# Fitting a helical minibinder to HPr

How does a binder cover greasy side chains while also satisfying the polar groups around them? On the phosphocarrier protein HPr, two methionines and an isoleucine lie among serines, exposed backbone and a charged arginine. Our binder approaches them with three helices and 77 residues. All structures and outcomes here are computed predictions, and none is a laboratory measurement.

Target sequence: MITEHIKVKNEEGLHARPASKFVKKANSYRSNIEIIFKDLRADGKSIMGVMSLGIRRGDKITLKIDGPDEEKARQELIDFFQAGLVKS

Starting binder: SEENEAMDEAILRALKAEMSRKYSRAKTAKAKLAAVKARQRVLANLKKQPEYAKLYRKFKKFVRKIEAKFKAEFGNQ

Modelled complex:
Amino acid sequence: MITEHIKVKNEEGLHARPASKFVKKANSYRSNIEIIFKDLRADGKSIMGVMSLGIRRGDKITLKIDGPDEEKARQELIDFFQAGLVKS
Amino acid sequence: SEENEAMDEAILRALKAEMSRKYSRAKTAKAKLAAVKARQRVLANLKKQPEYAKLYRKFKKFVRKIEAKFKAEFGNQ
């Protein structure tokens, strides 16, 4: 299991469009993915779950990744929260 | 833009499908109500972002349909 503490730097955060891209990428991995924000938890593979969190630029989140491809998933998913990763 | 519109329509389809599946799989009035309430947070967050105004309106309309279905099934009994 990998636990990453991330400050969201991308301008759009995890709104509908970046959330959709995140969910699509998360679904390409075998690992379980959980996003934690304040007292809220969501399955990183669920579009409704991710969008319900209301994550914006500047928010601090925890990403938990557990599975056979967790290192690769970590690398690709943390890049989503860097500035400039909004473009496909 | 055309890409943004296509993406928003895909998001809407995914939201509708996920909401419908969770509503159908819920076996009690309490569980169906919880499924409906979860959608309200998505709507609240979309409402804050003017860029998604069209997506918000379309998903809100769908959510209203599911709420009406819930009320018809449980609200008068």
């Amino acid at each position: 299991m990998i636990t990453e503490h991330i400050k969201v730097k991308n301008e759009e955060g995890l709104h509908a469009r970046p959330a959709s891209k995140f969910v699509k990428k998360a679904n390409s991995y075998r690992s379980n993915i959980e996003i934690i924000f304040k007292d809220l938890r969501a399955d990183g593979k669920s579009i409704m779950g991710v969008m319900s969190l209301g994550i914006r630029r500047g928010d601090k989140i925890t990403l938990k990744i557990d599975g056979p491809d967790e290192e690769k998933a970590r690398q690709e998913l943390i890049d989503f929260f860097q500035a400039g990763l909004v473009k496909s | 833009s055309e890409e943004n519109e296509a993406m928003d329509e895909a998001i809407l389809r995914a939201l509708k499908a996920e909401m419908s599946r969770k509503y159908s799989r819920a076996k009690t009035a309490k569980a169906k109500l919880a499924a409906v309430k979860a959608r309200q947070r998505v709507l609240a967050n979309l409402k804050k972002q003017p860029e998604y105004a069209k997506l918000y309106r379309k998903f809100k309309k769908f959510v209203r349909k599911i709420e009406a279905k819930f009320k018809a099934e449980f609200g008068n009994q």

Each mutant is made from the template, the best design so far, and replaces it only if superior. Target residues are marked as HPr's, and all others are the binder's.

## The first helix and its neighbours

E18 hydrogen-bonds to HPr S46 and rests against HPr M48. What happens when E18D shortens it by one carbon? The mutant is inferior by the score. D18 still meets HPr M48 but loses the hydrogen bond, suggesting that charge is not enough without reach.

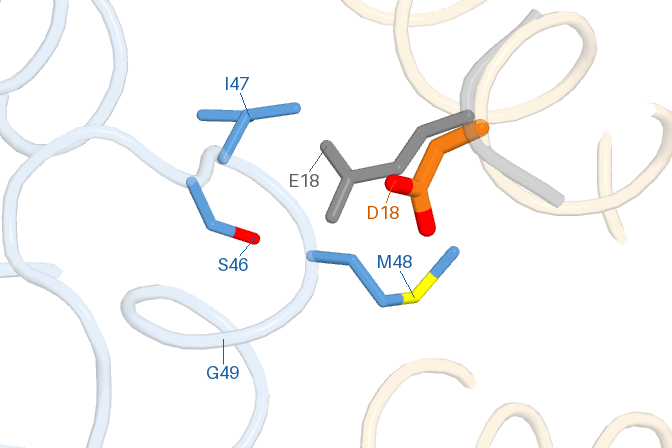
E18D is shown beside HPr S46 and M48, with the old side chain gray, the new one orange and the target blue. Throughout, dashed lines are the polar contacts of just the one model drawn; the text goes by what most predictions agree on, which may be fewer bonds.

Around HPr R17, N4 packs, D8 forms a salt bridge and the loop residue E51 makes glancing contact. How does N4A+D8E+E51L fare? It is far inferior by the score. All three new residues merely graze the arginine. The lost salt bridge is a plausible cause, though the mutations are not separated here.

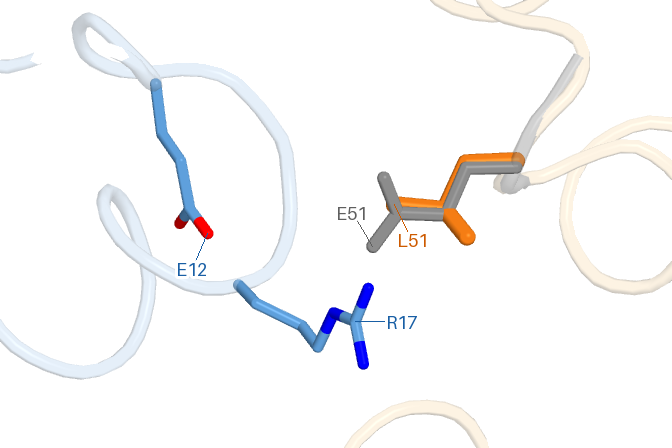
E51L is shown with HPr E12 and R17.

I11 sits against HPr A16, R17 and S20. What does a ring do here, in I11Y? By the score, the result is far inferior. No reliable binding arrangement emerges, perhaps because tyrosine is too bulky to lie so close to the target helix.

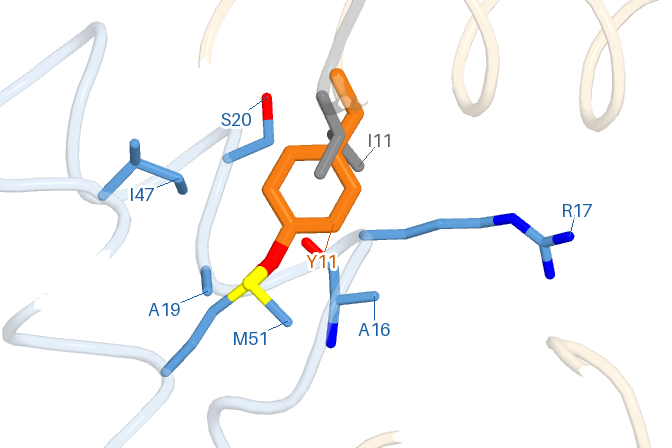
I11Y is shown among HPr A16, R17, S20, I47 and M51.

And the same ring in N4Y, where asparagine leans on HPr R17? This mutant is about level with the template, which stays. Y4 also lies against the arginine, apparently exchanging one adequate contact for another.

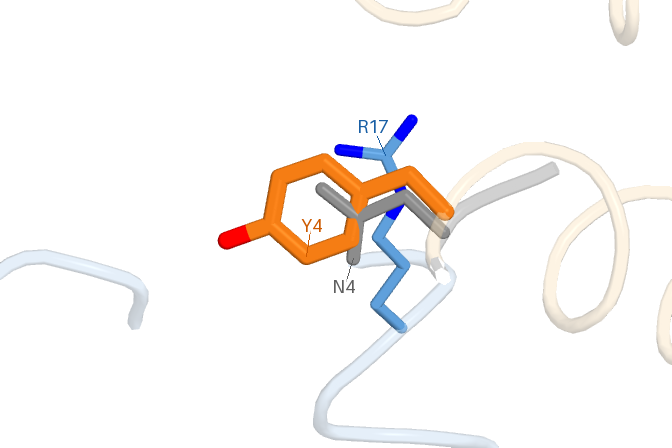
N4Y is shown beside HPr R17.

## Around the methionine patch

E18 bonds to HPr S46, R41 in the second helix covers HPr L40 and S52, and E51 skims HPr R17. What comes of E18H+R41V+E51R? The mutant is far inferior by the score, and it sits differently on the target. H18 meets HPr I47 and M48, V41 makes little contact, and R51 bonds to the HPr G54 backbone while approaching the like charge of HPr R56. Lost contacts and repulsion may both contribute.

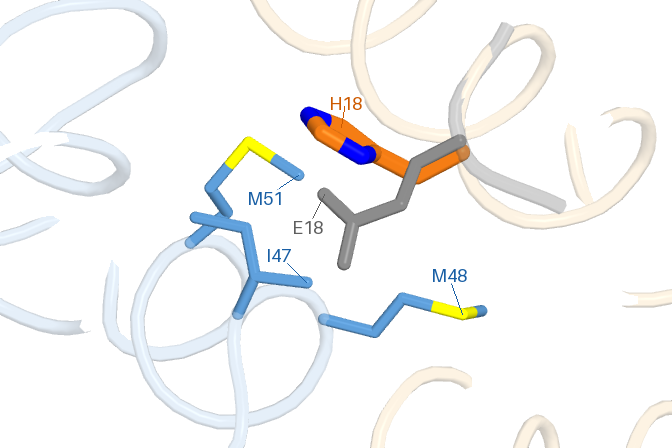
E18H is shown near HPr I47, M48 and M51, with the old binder laid onto the new pose.

Suppose E18 and R41 change along with Q49, a loop residue resting on HPr H15. Where does E18H+R41H+Q49T rank? It proves far inferior by the score. The bond to HPr S46 and the packing on HPr L40 disappear, and T49 hardly reaches the histidine. I11 gains contact with HPr M51, apparently too little to compensate.

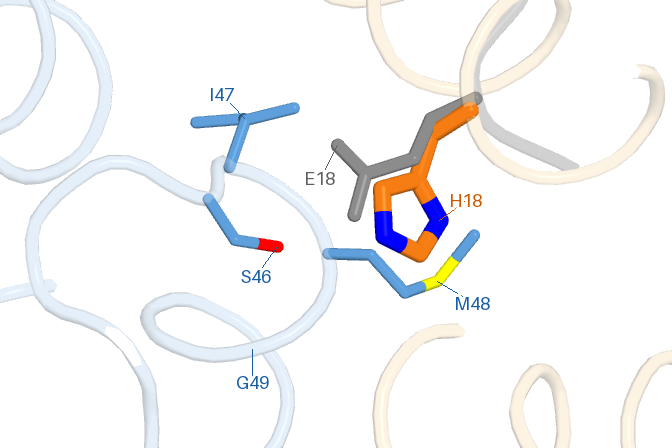
E18H is shown with HPr S46, I47 and M48.

R39, like E18, touches HPr M48, while E51 lies at the edge of HPr R17. What about E18L+R39K+E51G? By the score it is inferior. L18 and K39 both keep the methionine contact, G51 bonds through its backbone to HPr R17, and Q49 bonds to the HPr A16 backbone. Leucine cannot hydrogen-bond to HPr S46, which may outweigh those gains.

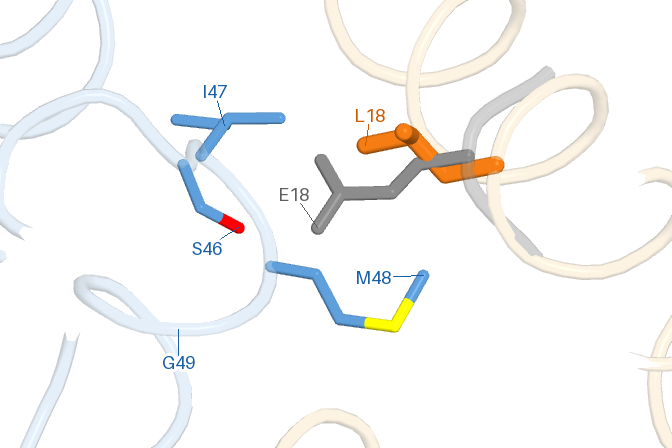
E18L is shown with HPr S46, I47 and M48.

L15 nestles among HPr I47, M48 and M51, E18 holds HPr S46, and N45 bonds to the backbone of HPr M51 and S52. What follows from L15Y+E18R+N45T? This mutant is far inferior by the score. It cannot be placed on the target with confidence, so no contacts tell us which mutation is responsible.

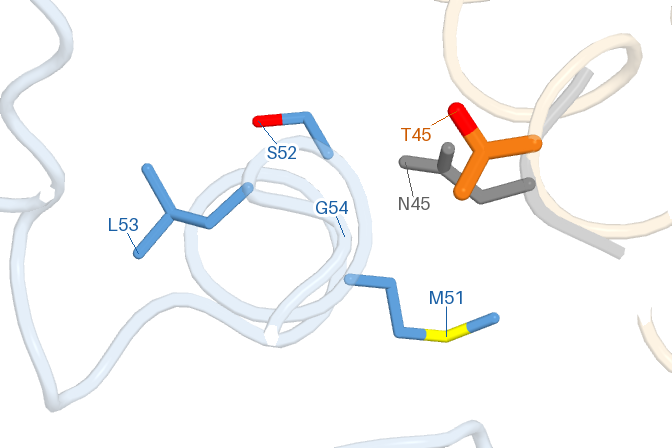
N45T is shown near HPr M51 and S52, with the mutant laid onto the template's pose.

## Beside the target's arginine

N4 touches HPr R17, whereas A35 and R64 have no lasting target contact. Does N4D+A35T+R64K change the ranking? The score is essentially unchanged, and the template stays. D4 adds a salt bridge to the arginine, which may be worth little at an edge where water competes.

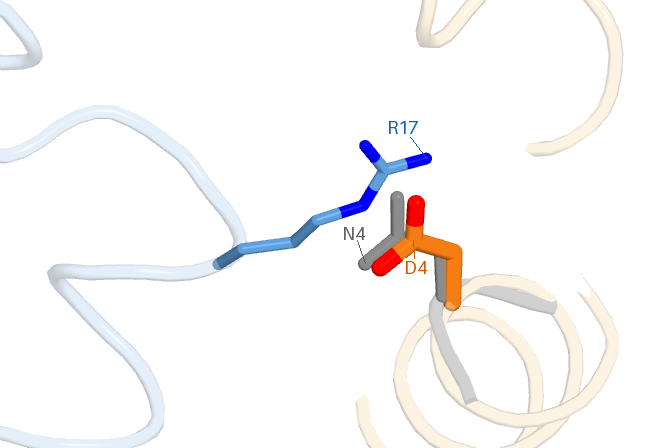
N4D is shown beside HPr R17.

What if D8Y puts a ring in place of the existing salt bridge to HPr R17? The mutant is inferior by the score. Y8 finds no steady partner, N4 and I11 lose HPr R17, and M7 loses HPr K21. The aspartate probably holds the arginine where its neighbours can pack against it.

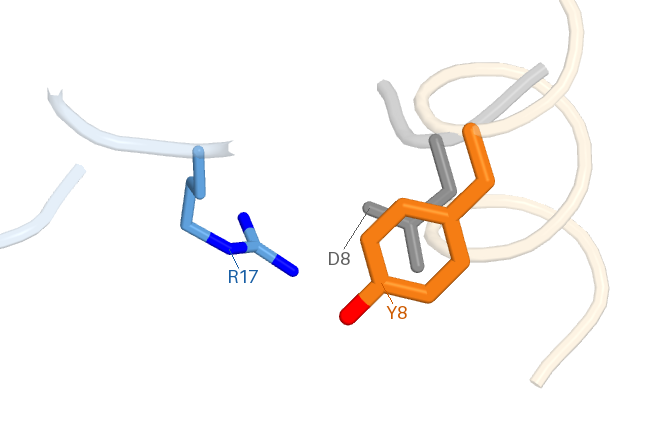
D8Y is shown beside HPr R17.

## The second and third helices

L46 lies on HPr M51, while E51 and L55 brush HPr R17 and A16, respectively. How does L46F+E51D+L55S compare? By the score, it is far inferior. F46 reaches HPr A16 as well as M51, but D51 and S55 make no steady contact. N45 trades its backbone partner HPr S52 for A16, Y52 loses its packing on HPr H15 and A16, and K48 nears the positive HPr R56. The larger ring may be displacing its neighbours, although it is not tested alone.

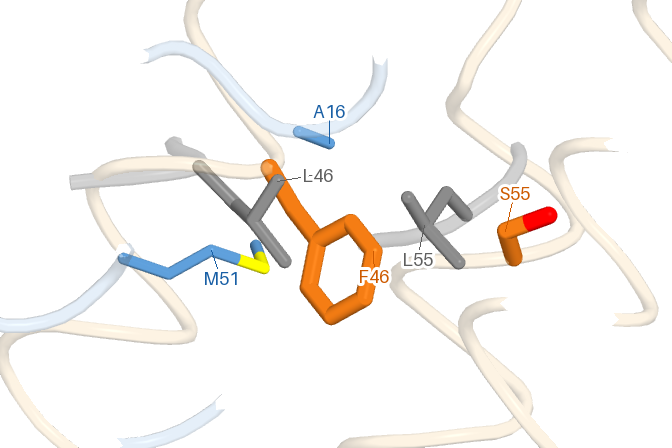
L46F and L55S are shown with HPr A16 and M51.

E2, A38 and F59, one in each helix, have no steady contact with the target. What does E2P+A38V+F59W do? It is superior by the score, and all three mutations pass into the template. V38 and W59 now pack against HPr M48, while P2 stays out of contact. R41 also gains a hydrogen bond to the HPr S52 backbone, and the E51 backbone gains one to HPr R17. Fuller burial of the methionine is a likely reason, but no single mutation can take the credit.

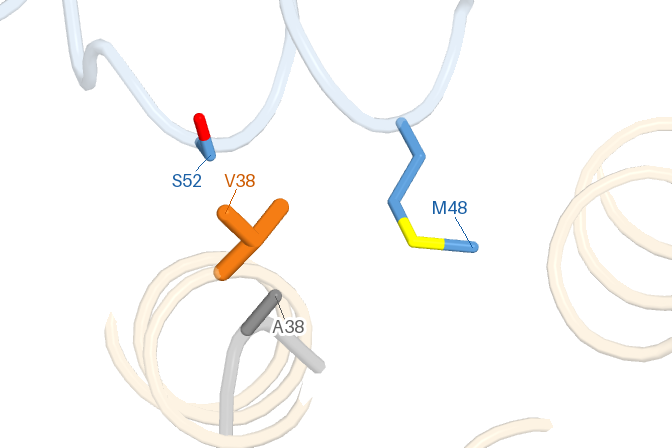
A38V is shown with HPr M48 and S52.

In this template, R41 spans HPr L40 and S52 and bonds to that serine's backbone. What is the effect of R41S? The result is inferior by the score. S41 retains only the packing on HPr S52, though K22 now meets HPr M48. Serine seems too short to do the arginine's work.

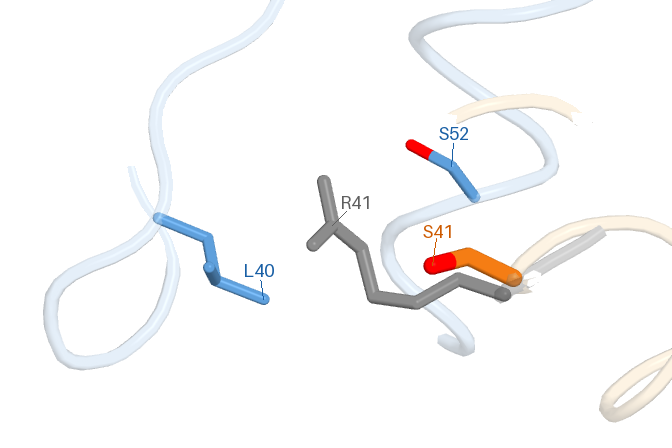
R41S is shown with HPr L40 and S52.

## The middle of the interface

Return to I11, against HPr A16, R17 and S20. How does I11W rank? It is far inferior by the score. As with tyrosine, no dependable pose appears, which again suggests limited room.

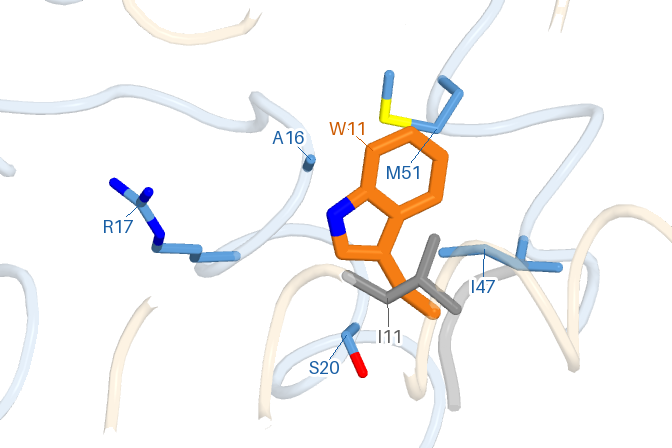
I11W is shown among HPr A16, R17, S20, I47 and M51.

E18 now bonds to both HPr S46 and the HPr I47 backbone. What happens with E18W? The score puts it far below the template. W18 lies against HPr M48 but makes neither bond, so hydrophobic surface appears a poor substitute for the carboxylate.

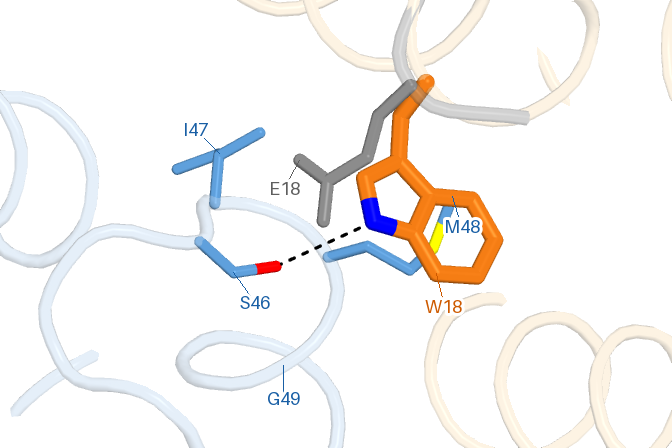
E18W is shown with HPr S46, I47 and M48.

A14 grazes HPr I47, V38 covers HPr M48, and R41 reaches HPr L40 and S52. Where does A14G+V38G+R41W land? This mutant is far inferior by the score. G14 remains a marginal contact, G38 loses the methionine, and W41 keeps only the packing on the serine. Two flexible glycines may also weaken the helices.

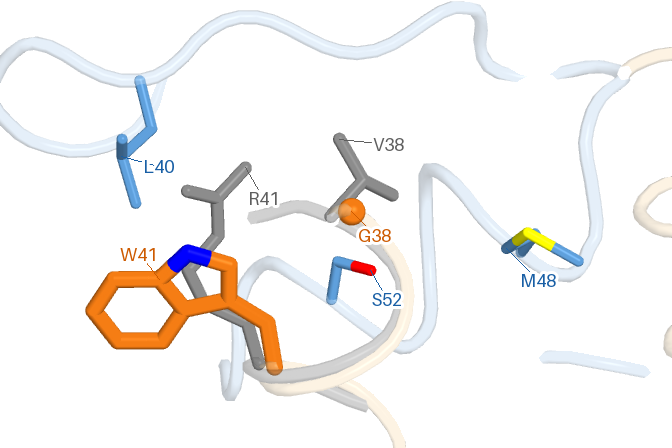
R41W and V38G are shown with HPr L40, M48 and S52.

What of a compact residue facing HPr A16, R17 and S20, as in I11P? By the score it is far inferior. P11 keeps HPr A16 and S20 but loses the arginine. M7 loses HPr K21 and both R41 and E51 lose their hydrogen bonds, despite new contacts elsewhere with HPr I47 and H15. Proline lacks a backbone NH and probably distorts the helix.

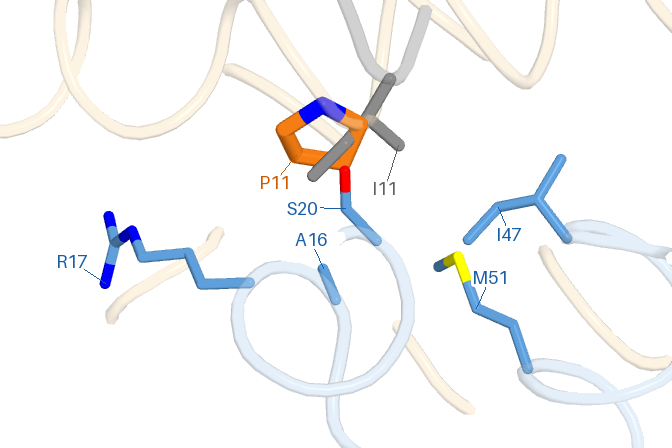
I11P is shown among HPr A16, R17, S20, I47 and M51.

## The loop and the first helix

E51 bonds through its backbone to HPr R17. What does removing its charge with E51Q do? The mutant is superior by the score and becomes the template. Q51 keeps the same bond, and M19 settles against HPr M48, as it does in the starting binder. These contacts do not clearly explain the gain.

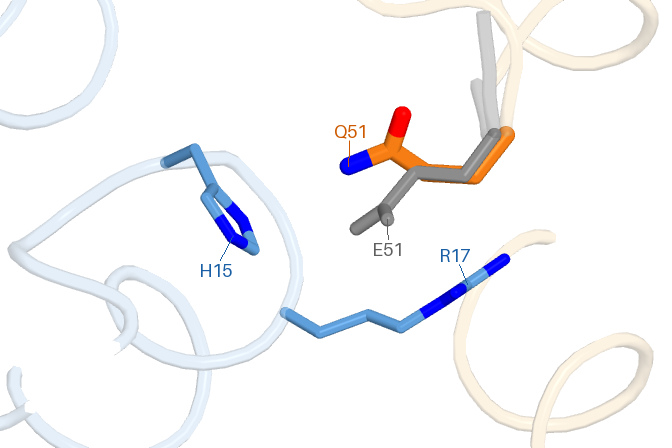
E51Q is shown with HPr H15 and R17.

D8 pairs with HPr R17, A14 skims HPr I47, and L15 touches HPr I47, M48 and M51. How does D8L+A14L+L15A fare? It is far inferior by the score. The salt bridge goes, neither new leucine packs firmly, and A15 reaches only HPr M48. N4 and I11 also lose HPr R17, and E18 loses a bond to the HPr M48 backbone. Hydrophobic bulk seems useful only where it faces a matching surface.

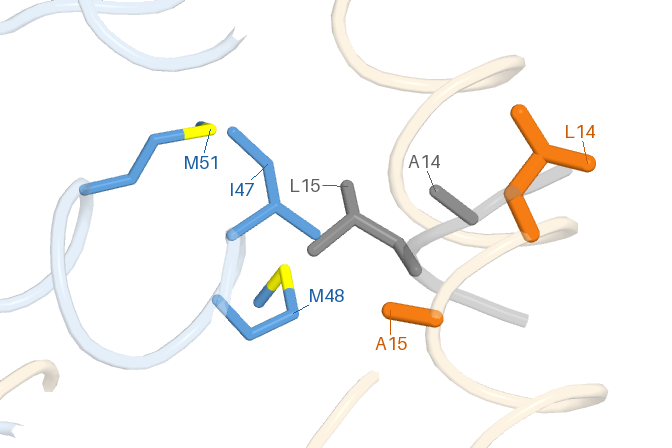
L15A and A14L are shown with HPr I47, M48 and M51.

## The interface as a whole

The best design carries E2P+A38V+E51Q+F59W. It is far superior to the start by the score, and its interface is predicted with confidence.

Final binder: SPENEAMDEAILRALKAEMSRKYSRAKTAKAKLAAVKVRQRVLANLKKQPQYAKLYRKWKKFVRKIEAKFKAEFGNQ

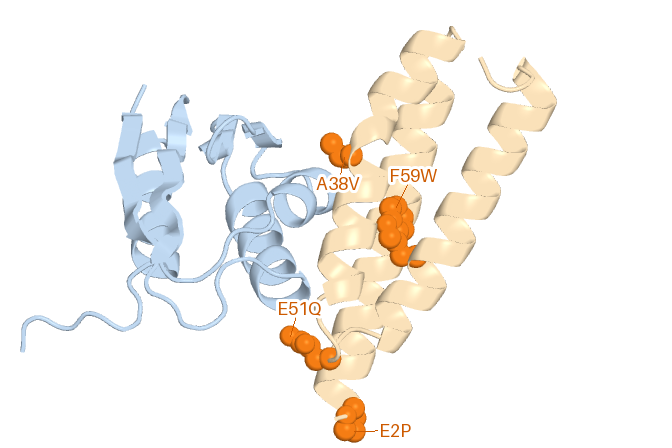
The final complex shows HPr in pale blue and the binder in pale orange, with side chains that differ from the start as orange spheres.

So what does HPr want from a binder? The predictions favor a hydrophobic cover over HPr I47, M48 and M51, supplied by L15, M19, V38, V42, L46 and W59, with isoleucine at position 11 beside it.

Around that cover they favor polar groups of suitable reach: aspartate at 8 for HPr R17, glutamate at 18 for HPr S46 and the nearby backbone, and a long arginine at 41 for HPr L40 and S52. Neutral glutamine is preferred to glutamate at 51. N45 and Y52 add modelled hydrogen bonds to the target backbone, though neither is varied alone, and position 4 is tolerant.

The predictions argue against aromatic rings or proline at 11, against shortening E18 or R41, and against trading the carboxylates at 8 and 18 for bulk.